Mutating a nanobody against a Rhododendron zinc-binding domain

The target was a reverse transcriptase zinc-binding domain-containing protein from Rhododendron griersonianum, possibly represented here by a single domain. Its sequence was: MRIGIIHQQHQALCKFCGETLESIDHSFLFCQPVWNVWCEILDWWGIQWVTPSSVSGLINWWLSYRQKQKVKVIWDCIPFAVLWSLWRMRNEHTFQNKVLNWNEVVELIKLRIAFWVKSKWFESDYSITDFIYRLRSIILAS

The binder was a nanobody (VHH), which began as: QVQLQESGGGLVQPGGSLRLSCAASGTISDDNIYGWYRQAPGKERELVASIDDFGATLYAESVEGRFTISRDNVKNTLYLQMNSLKPEDTAMYYCRDMDLLSWGQGTQVTVSS

The predicted pose of the binder on its target:
């Protein structure tokens, strides 16, 4: 029976806002600074999205999105890099005693995506500058 | 709580070399991404080199081929080897644990004749 796990979640507040009960959908999607992170990531790719109703719905939409074959490997990594980065922040307790600069979080997520792409698929000649700041241009030229 | 302390900065002539070190008060985590940033007077801080948990590296275009980031998990130290230094490399250099979002205190590098 899984009731104990559900009860434990209902008693904890979100580590990012401290105001709403923690849940997967609140803490990793709808919490206001987290929502802004997703919007900034999509703006980085120049994409307007339809608001998902859940993390599961977000992932389904994201993986079903039609991308050029060459860049789909990068595209498919993004939601997992965001979720992994947020999970690490929630669990590492660095958040509890200081105000997070959410612009630094977005920078970290972009850097993590750059490393995941490099380590998983191919040796890349792209610099940090190319990947983080010129990715949209690189994607359009491909 | 991990504290980071940079050292190895100084004054060097153009074309010279320096090796910066970043010591952690705790253990440098094998699982964390680390980076070196620099900030020249009147400019914004920029990421110049980064190394991930598998040892892969990324560099800014301005330093590629001249700088090498590395870490020694036995010595609990992050390094930045800087070769062929130019006056435009003059800056305060900071190490950073990217997963903890924590900064070192900085070490000054000045490249001047």
């Amino acid at each position: 029976m899984r009731i104990g796990i559900i009860h434990q979640q209902h008693q904890a507040l979100c580590k990012f806002c401290g105001e709403t009960l923690e849940s997967i959908d609140h803490s990793f999607l709808f919490c206001q600074p987290v929502w802004n992170v997703w919007c900034e990531i999509l703006d980085w790719w120049g994409i307007q999205w339809v608001t998902p109703s859940s993390v599961s719905g977000l992932i389904n939409w994201w993986l079903s999105y039609r991308q050029k074959q060459k860049v789909k490997v990068i595209w498919d990594c993004i939601p997992f890099a965001v979720l992994w980065s947020l999970w690490r922040m929630r669990n590492e307790h660095t958040f509890q005693n200081k105000v997070l600069n959410w612009n630094e979080v977005v920078e970290l997520i972009k850097l993590r995506i750059a490393f995941w792409v490099k380590s998983k698929w191919f040796e890349s000649d792209y610099s940090i500058t190319d990947f983080i700041y010129r990715l949209r241009s690189i994607i359009l030229a491909s | 709580q991990v504290q980071l302390q940079e050292s190895g900065g100084g004054l060097v002539q153009p074309g010279g070399s320096l090796r910066l070190s970043c010591a952690a008060s705790g253990t440098i985590s094998d699982d964390n991404i680390y980076g070196w940033y620099r900030q020249a007077p009147g400019k914004e801080r920029e990421l110049v080199a980064s190394i991930d948990d598998f040892g892969a590296t990324l560099y800014a275009e301005s330093v590629e081929g001249r700088f090498t980031i590395s870490r020694d998990n036995v010595k609990n130290t992050l390094y930045l080897q800087m070769n062929s230094l130019k006056p435009e490399d003059t800056a305060m250099y900071y190490c950073r644990d990217m997963d903890l979002l924590s900064w070192g205190q900085g070490t000054q590098v000045t490249v001047s004749s």

The site was largely helical, with hydrophobic target residues (L111, A114, F115, I128) flanked by charged ones (R88, E92, E104, E107, R112, K118). Residues are numbered sequentially along each chain, without an antibody numbering scheme. All structures and outcomes were computed, the effect of each mutation being inferred from a predicted interface and never measured. Each step was made on the current lead, initially the starting design, and compared with it.

The first step was S50R, in CDR2, where the serine lay against target L111 and F115. The variant was predicted to be a much weaker binder than the current lead. It could not be placed on the target with confidence, probably because a long, charged arginine fitted poorly where a small residue had met a hydrophobic surface.

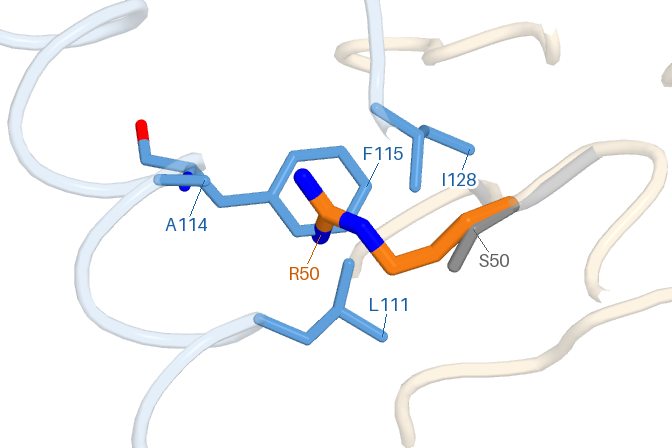
S50R laid onto the earlier pose near target L111, A114 and F115, with the old side chain gray, the new one orange and target residues blue. Throughout, dashed lines are the polar contacts of just the one model drawn; the discussion ignores those that don't recur across predictions.

Next came T57E+L58K, also in CDR2. The backbone of T57 had hydrogen-bonded to target K118, while L58 rested on A114, F115, K118 and I128. Predicted affinity declined steeply, and no reliable pose emerged. A lysine at 58 would bring charge into a mostly hydrophobic patch beside target K118, although the two mutations were not tested apart.

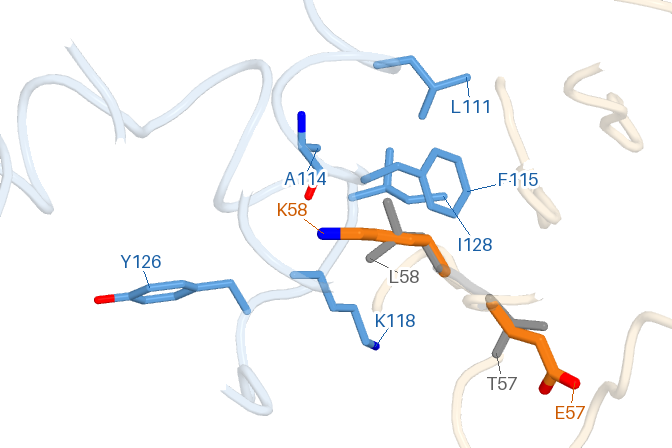
T57E+L58K laid onto the earlier pose, with target A114, F115, K118 and I128.

The combination I51F+T57P+Y59I changed T57 again, along with two CDR2 residues that only grazed the target, I51 at F115 and Y59 at I128. In the prediction, this binder was likely far looser than the current lead, and its position was uncertain. Proline may have distorted the backbone that bonded to K118, or the other mutations may have disturbed the nanobody's own packing.

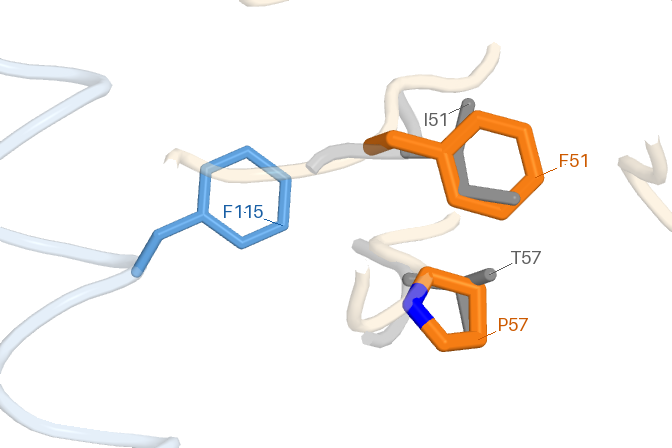
I51F and T57P laid onto the earlier pose near target F115.

In CDR3, D99N replaced an aspartate that formed salt bridges with target R88 and R112. Following this mutation, the complex showed essentially unchanged predicted binding, and the lead was retained. The asparagine hydrogen-bonded to R112; elsewhere, binder I33 gained contact with L111 and binder N32 lost its hydrogen bond to R88. A neutral polar group apparently could stand in for the charge.

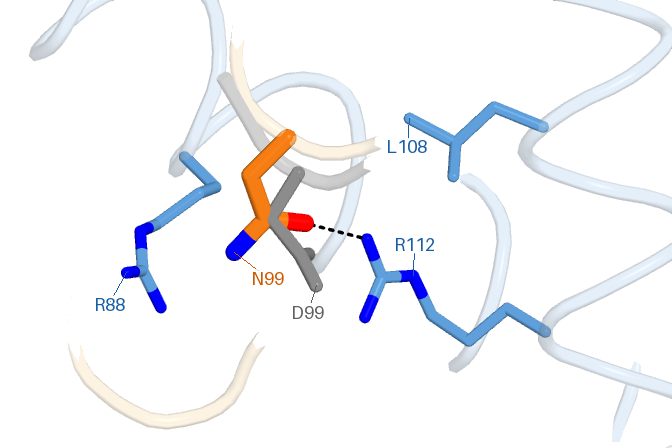
D99N with target R88, L108 and R112.

L100V+L101I altered two CDR3 leucines. Binder L100 had lain against target E92, and L101 had brushed target L100, E104, V105 and L108. With these mutations, predicted affinity fell. The pose shifted, leaving V100 scarcely in reach of target N101 and I101 against target V99 and N101. Binder I33 gained contact with L111 while S50 lost it. The two β-branched residues may have suited the loop's original conformation less well.

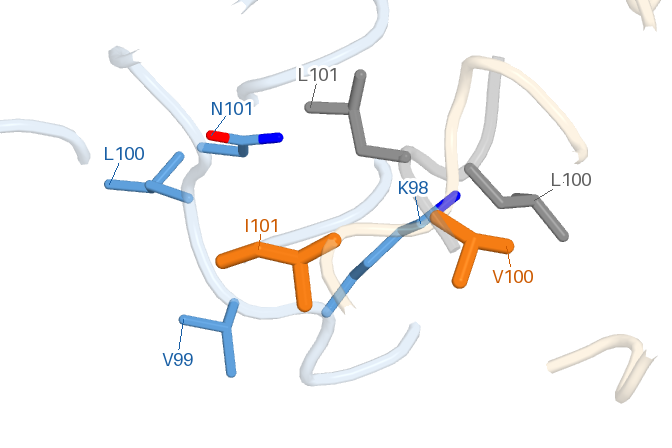
L100V+L101I near target K98, V99, L100 and N101, with the old binder laid onto the new pose.

T57L+L58V+L100F then changed the binder residues facing target K118, the patch around F115, and E92, respectively. The variant was expected to bind much more weakly than the current lead, and no dependable pose was found. Valine may have been too short to fill the space of L58, but either accompanying mutation could have contributed.

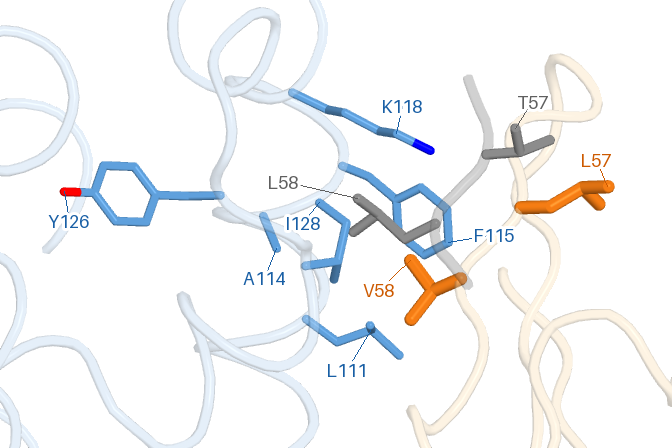
T57L and L58V with target A114, F115, K118 and I128.

D99E lengthened the acidic residue that paired with target R88 and R112. Predicted affinity improved, and this variant became the current lead. The glutamate kept both salt bridges and also packed against R88, while binder L58 gained contact with F122. Since the charge was unchanged, the extra methylene probably helped by adding reach and contact surface.

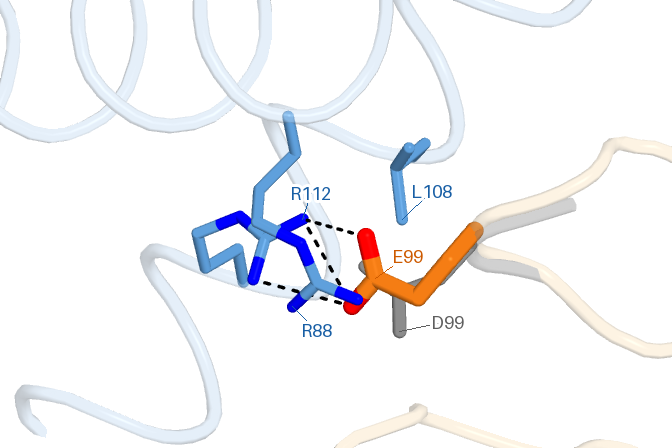
D99E with target R88, L108 and R112.

S50Q revisited the serine beside target L111 and F115. The modelled binder was likely far looser than the current lead and had no well-defined pose. Glutamine is neutral, so size seemed a better explanation than charge for the result it shared with arginine.

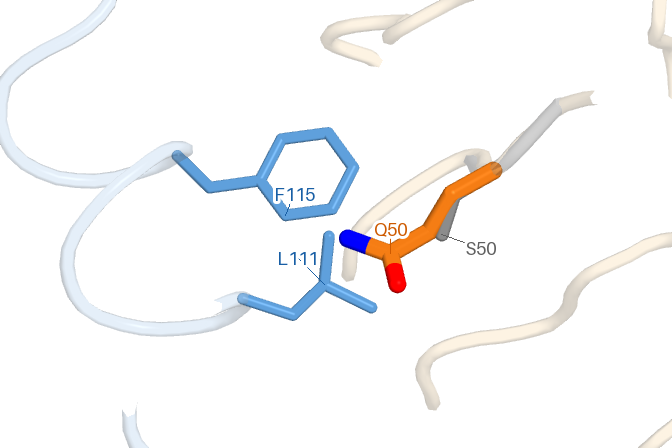
S50Q laid onto the earlier pose, with target L111 and F115.

T57V+L58S+R96S spanned two loops. In the current lead, T57 only skimmed target F115 and K118, L58 contacted A114, F115, K118, F122 and I128, and R96 in CDR3 formed salt bridges with E104 and E107. The complex showed severely impaired predicted binding and could not be modelled confidently. Removing both a hydrophobic anchor and a charged one was a plausible cause, though their shares were unknown.

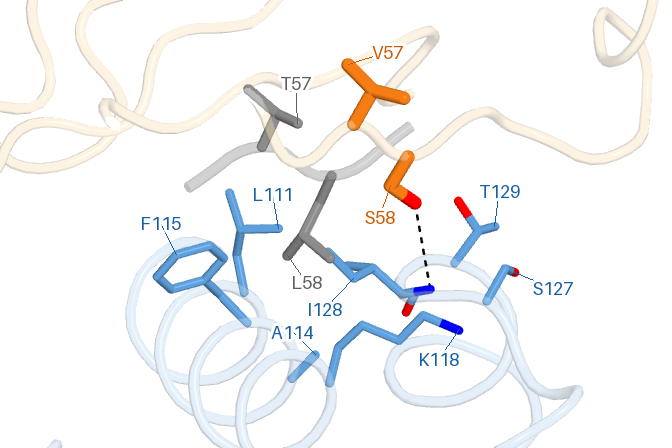
T57V and L58S with target A114, F115, K118 and I128.

In A56T+E99D+L101Q, the residues replaced were A56 against target F115, E99 against R88 and R112, and L101 against M89 and E104. Introducing these mutations lowered predicted affinity. T56 touched F115 and K118, T57 regained its backbone hydrogen bond to K118, and Q101 lay against target N101 and hydrogen-bonded to its backbone. D99, however, bridged only to R112. Losing R88 may have outweighed the gains, consistent with the earlier preference for glutamate.

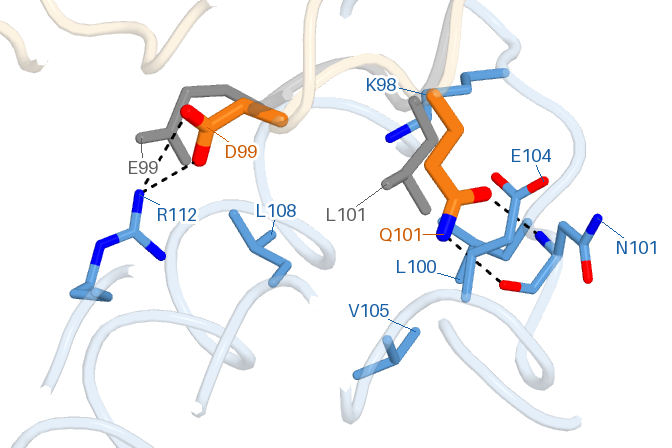
E99D and L101Q with target N101, E104, L108 and R112.

L58G+Y59F+R96Y replaced the leucine on the target's F115 patch, the tyrosine at the edge of I128, and the arginine paired with E104 and E107. The variant was predicted to be a far weaker binder than the current lead, with no trustworthy pose. Glycine offered no side chain for packing and tyrosine no charge for the glutamates, so either loss might have been responsible.

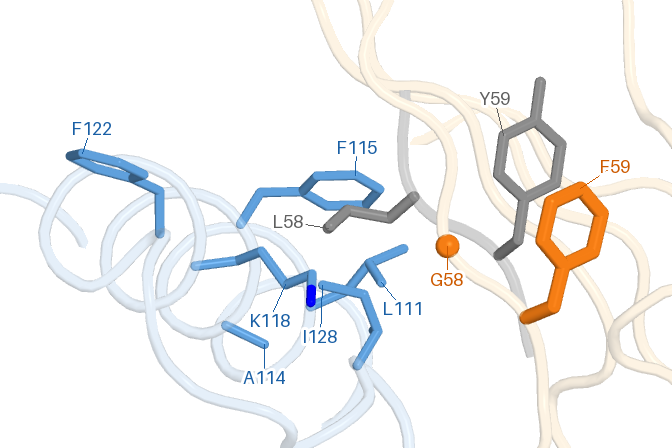
L58G and Y59F with target A114, F115, K118, F122 and I128.

N32W+S50Y introduced aromatic residues at N32, which in CDR1 had hydrogen-bonded to target R88, and at S50, beside L111 and F115. Predicted affinity declined sharply. Y50 packed against both neighbours and hydrogen-bonded to E107, but W32 found no stable partner. Binder D31, L100 and L101 gained contacts with target R88, K98 and N101, respectively, whereas binder I33, R96 and E99 lost their packing against R112, E104 and R88. The tyrosine's bulk may have displaced these residues, although the tryptophan could also have been at fault.

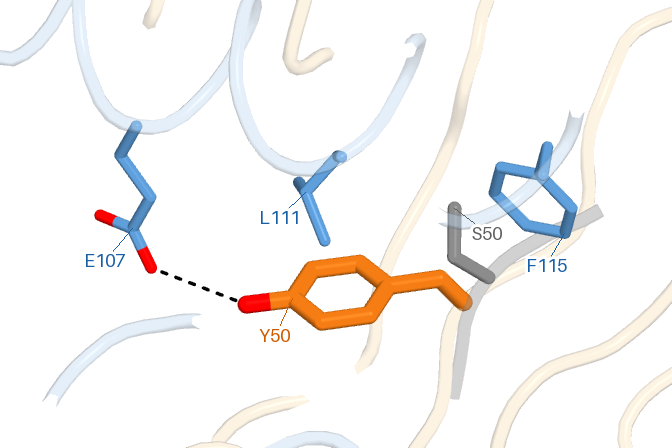
S50Y with target E107, L111 and F115.

L100R+L101Q replaced the CDR3 leucines that touched target E92 (from position 100) and M89 and E104 (from 101). The prediction was of a likely tighter binder, which became the current lead. R100 formed a salt bridge with E92, while Q101 packed against target H93 and N101 and hydrogen-bonded to the backbone of N101. Binder I33 and E99 also gained contact with L108. Polar side chains seemed to suit this polar edge better than leucines. L101Q had also appeared in a variant predicted to be weaker, so its own contribution remained uncertain.

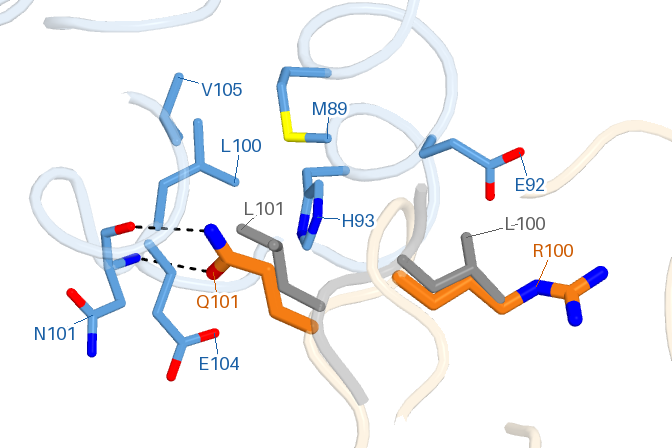
L100R+L101Q with target M89, E92, H93 and N101.

D52Y+L58M+M98L changed D52 against target F115, L58 against A114, F115, K118 and I128, and M98 against L108. The complex showed improved predicted binding, and the variant took over as the current lead. Y52 packed against F115 and added a hydrogen bond to R112, while M58 and L98 kept their predecessors' partners. Binder I33 gained contact with L111, S50 lost it, and E99 gave up its salt bridge to R88. An aromatic ring plausibly suited F115 better than a carboxylate, but none of the three mutations was isolated.

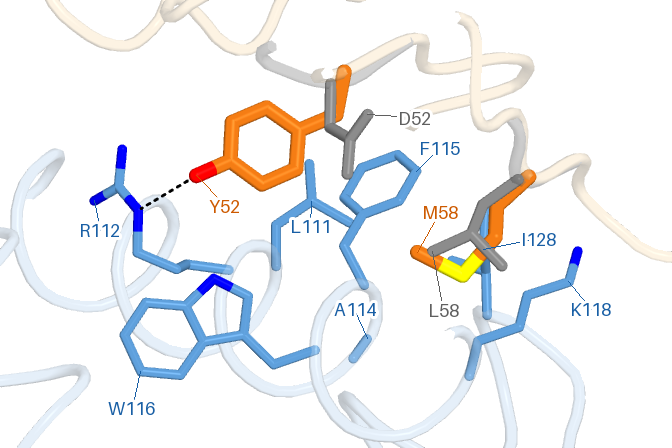
D52Y and L58M with target R112, A114, F115, K118 and I128.

I33E+Q101F replaced a CDR1 isoleucine lying against target L108, L111, R112 and F115, and the glutamine that contacted H93 and hydrogen-bonded with K98 and N101. With these mutations, predicted affinity fell heavily, and no convincing pose remained. Glutamate would place a charge on a largely hydrophobic surface, and phenylalanine could not make glutamine's side-chain hydrogen bond; both may have mattered.

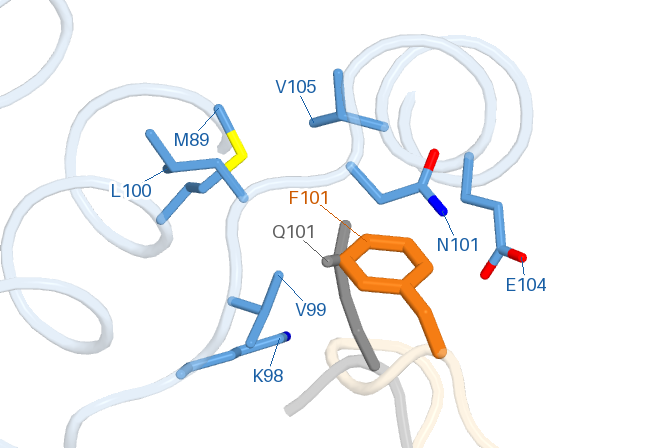
Q101F with target M89, K98, N101 and E104.

The best design overall carried D52Y+L58M+M98L+D99E+L100R+L101Q. It was predicted to bind far better than the starting design, through a confidently modelled interface, and its sequence was: QVQLQESGGGLVQPGGSLRLSCAASGTISDDNIYGWYRQAPGKERELVASIYDFGATMYAESVEGRFTISRDNVKNTLYLQMNSLKPEDTAMYYCRDLERQSWGQGTQVTVSS

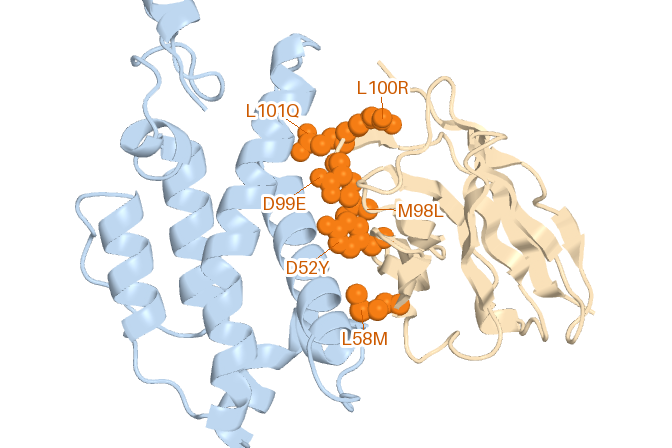
The final complex, with the target pale blue, the binder pale orange and side chains that differ from the start as orange spheres.

Taken together, the predictions favored a hydrophobic centre over target L108, L111, F115 and I128, supplied by binder I33, L47, Y52, leucine or methionine at 58, and L98. Around it they favored complementary charges, with binder R96 facing E104 and E107, E99 facing R112, and R100 facing E92. Glutamate was preferred at 99, although asparagine matched aspartate. Hydrogen bonds completed the rim, from binder N32 to R88, Y37 to E107, W103 to E104, the T57 backbone to K118, and Q101 to the target's K98–N101 loop.

The predictions argued most directly against enlarging S50. They also disfavored variants with a charge at 33, a charged or smaller residue at 58, a replacement for T57 or R96, or β-branched residues at 100 and 101, although those mutations were only tested in combination.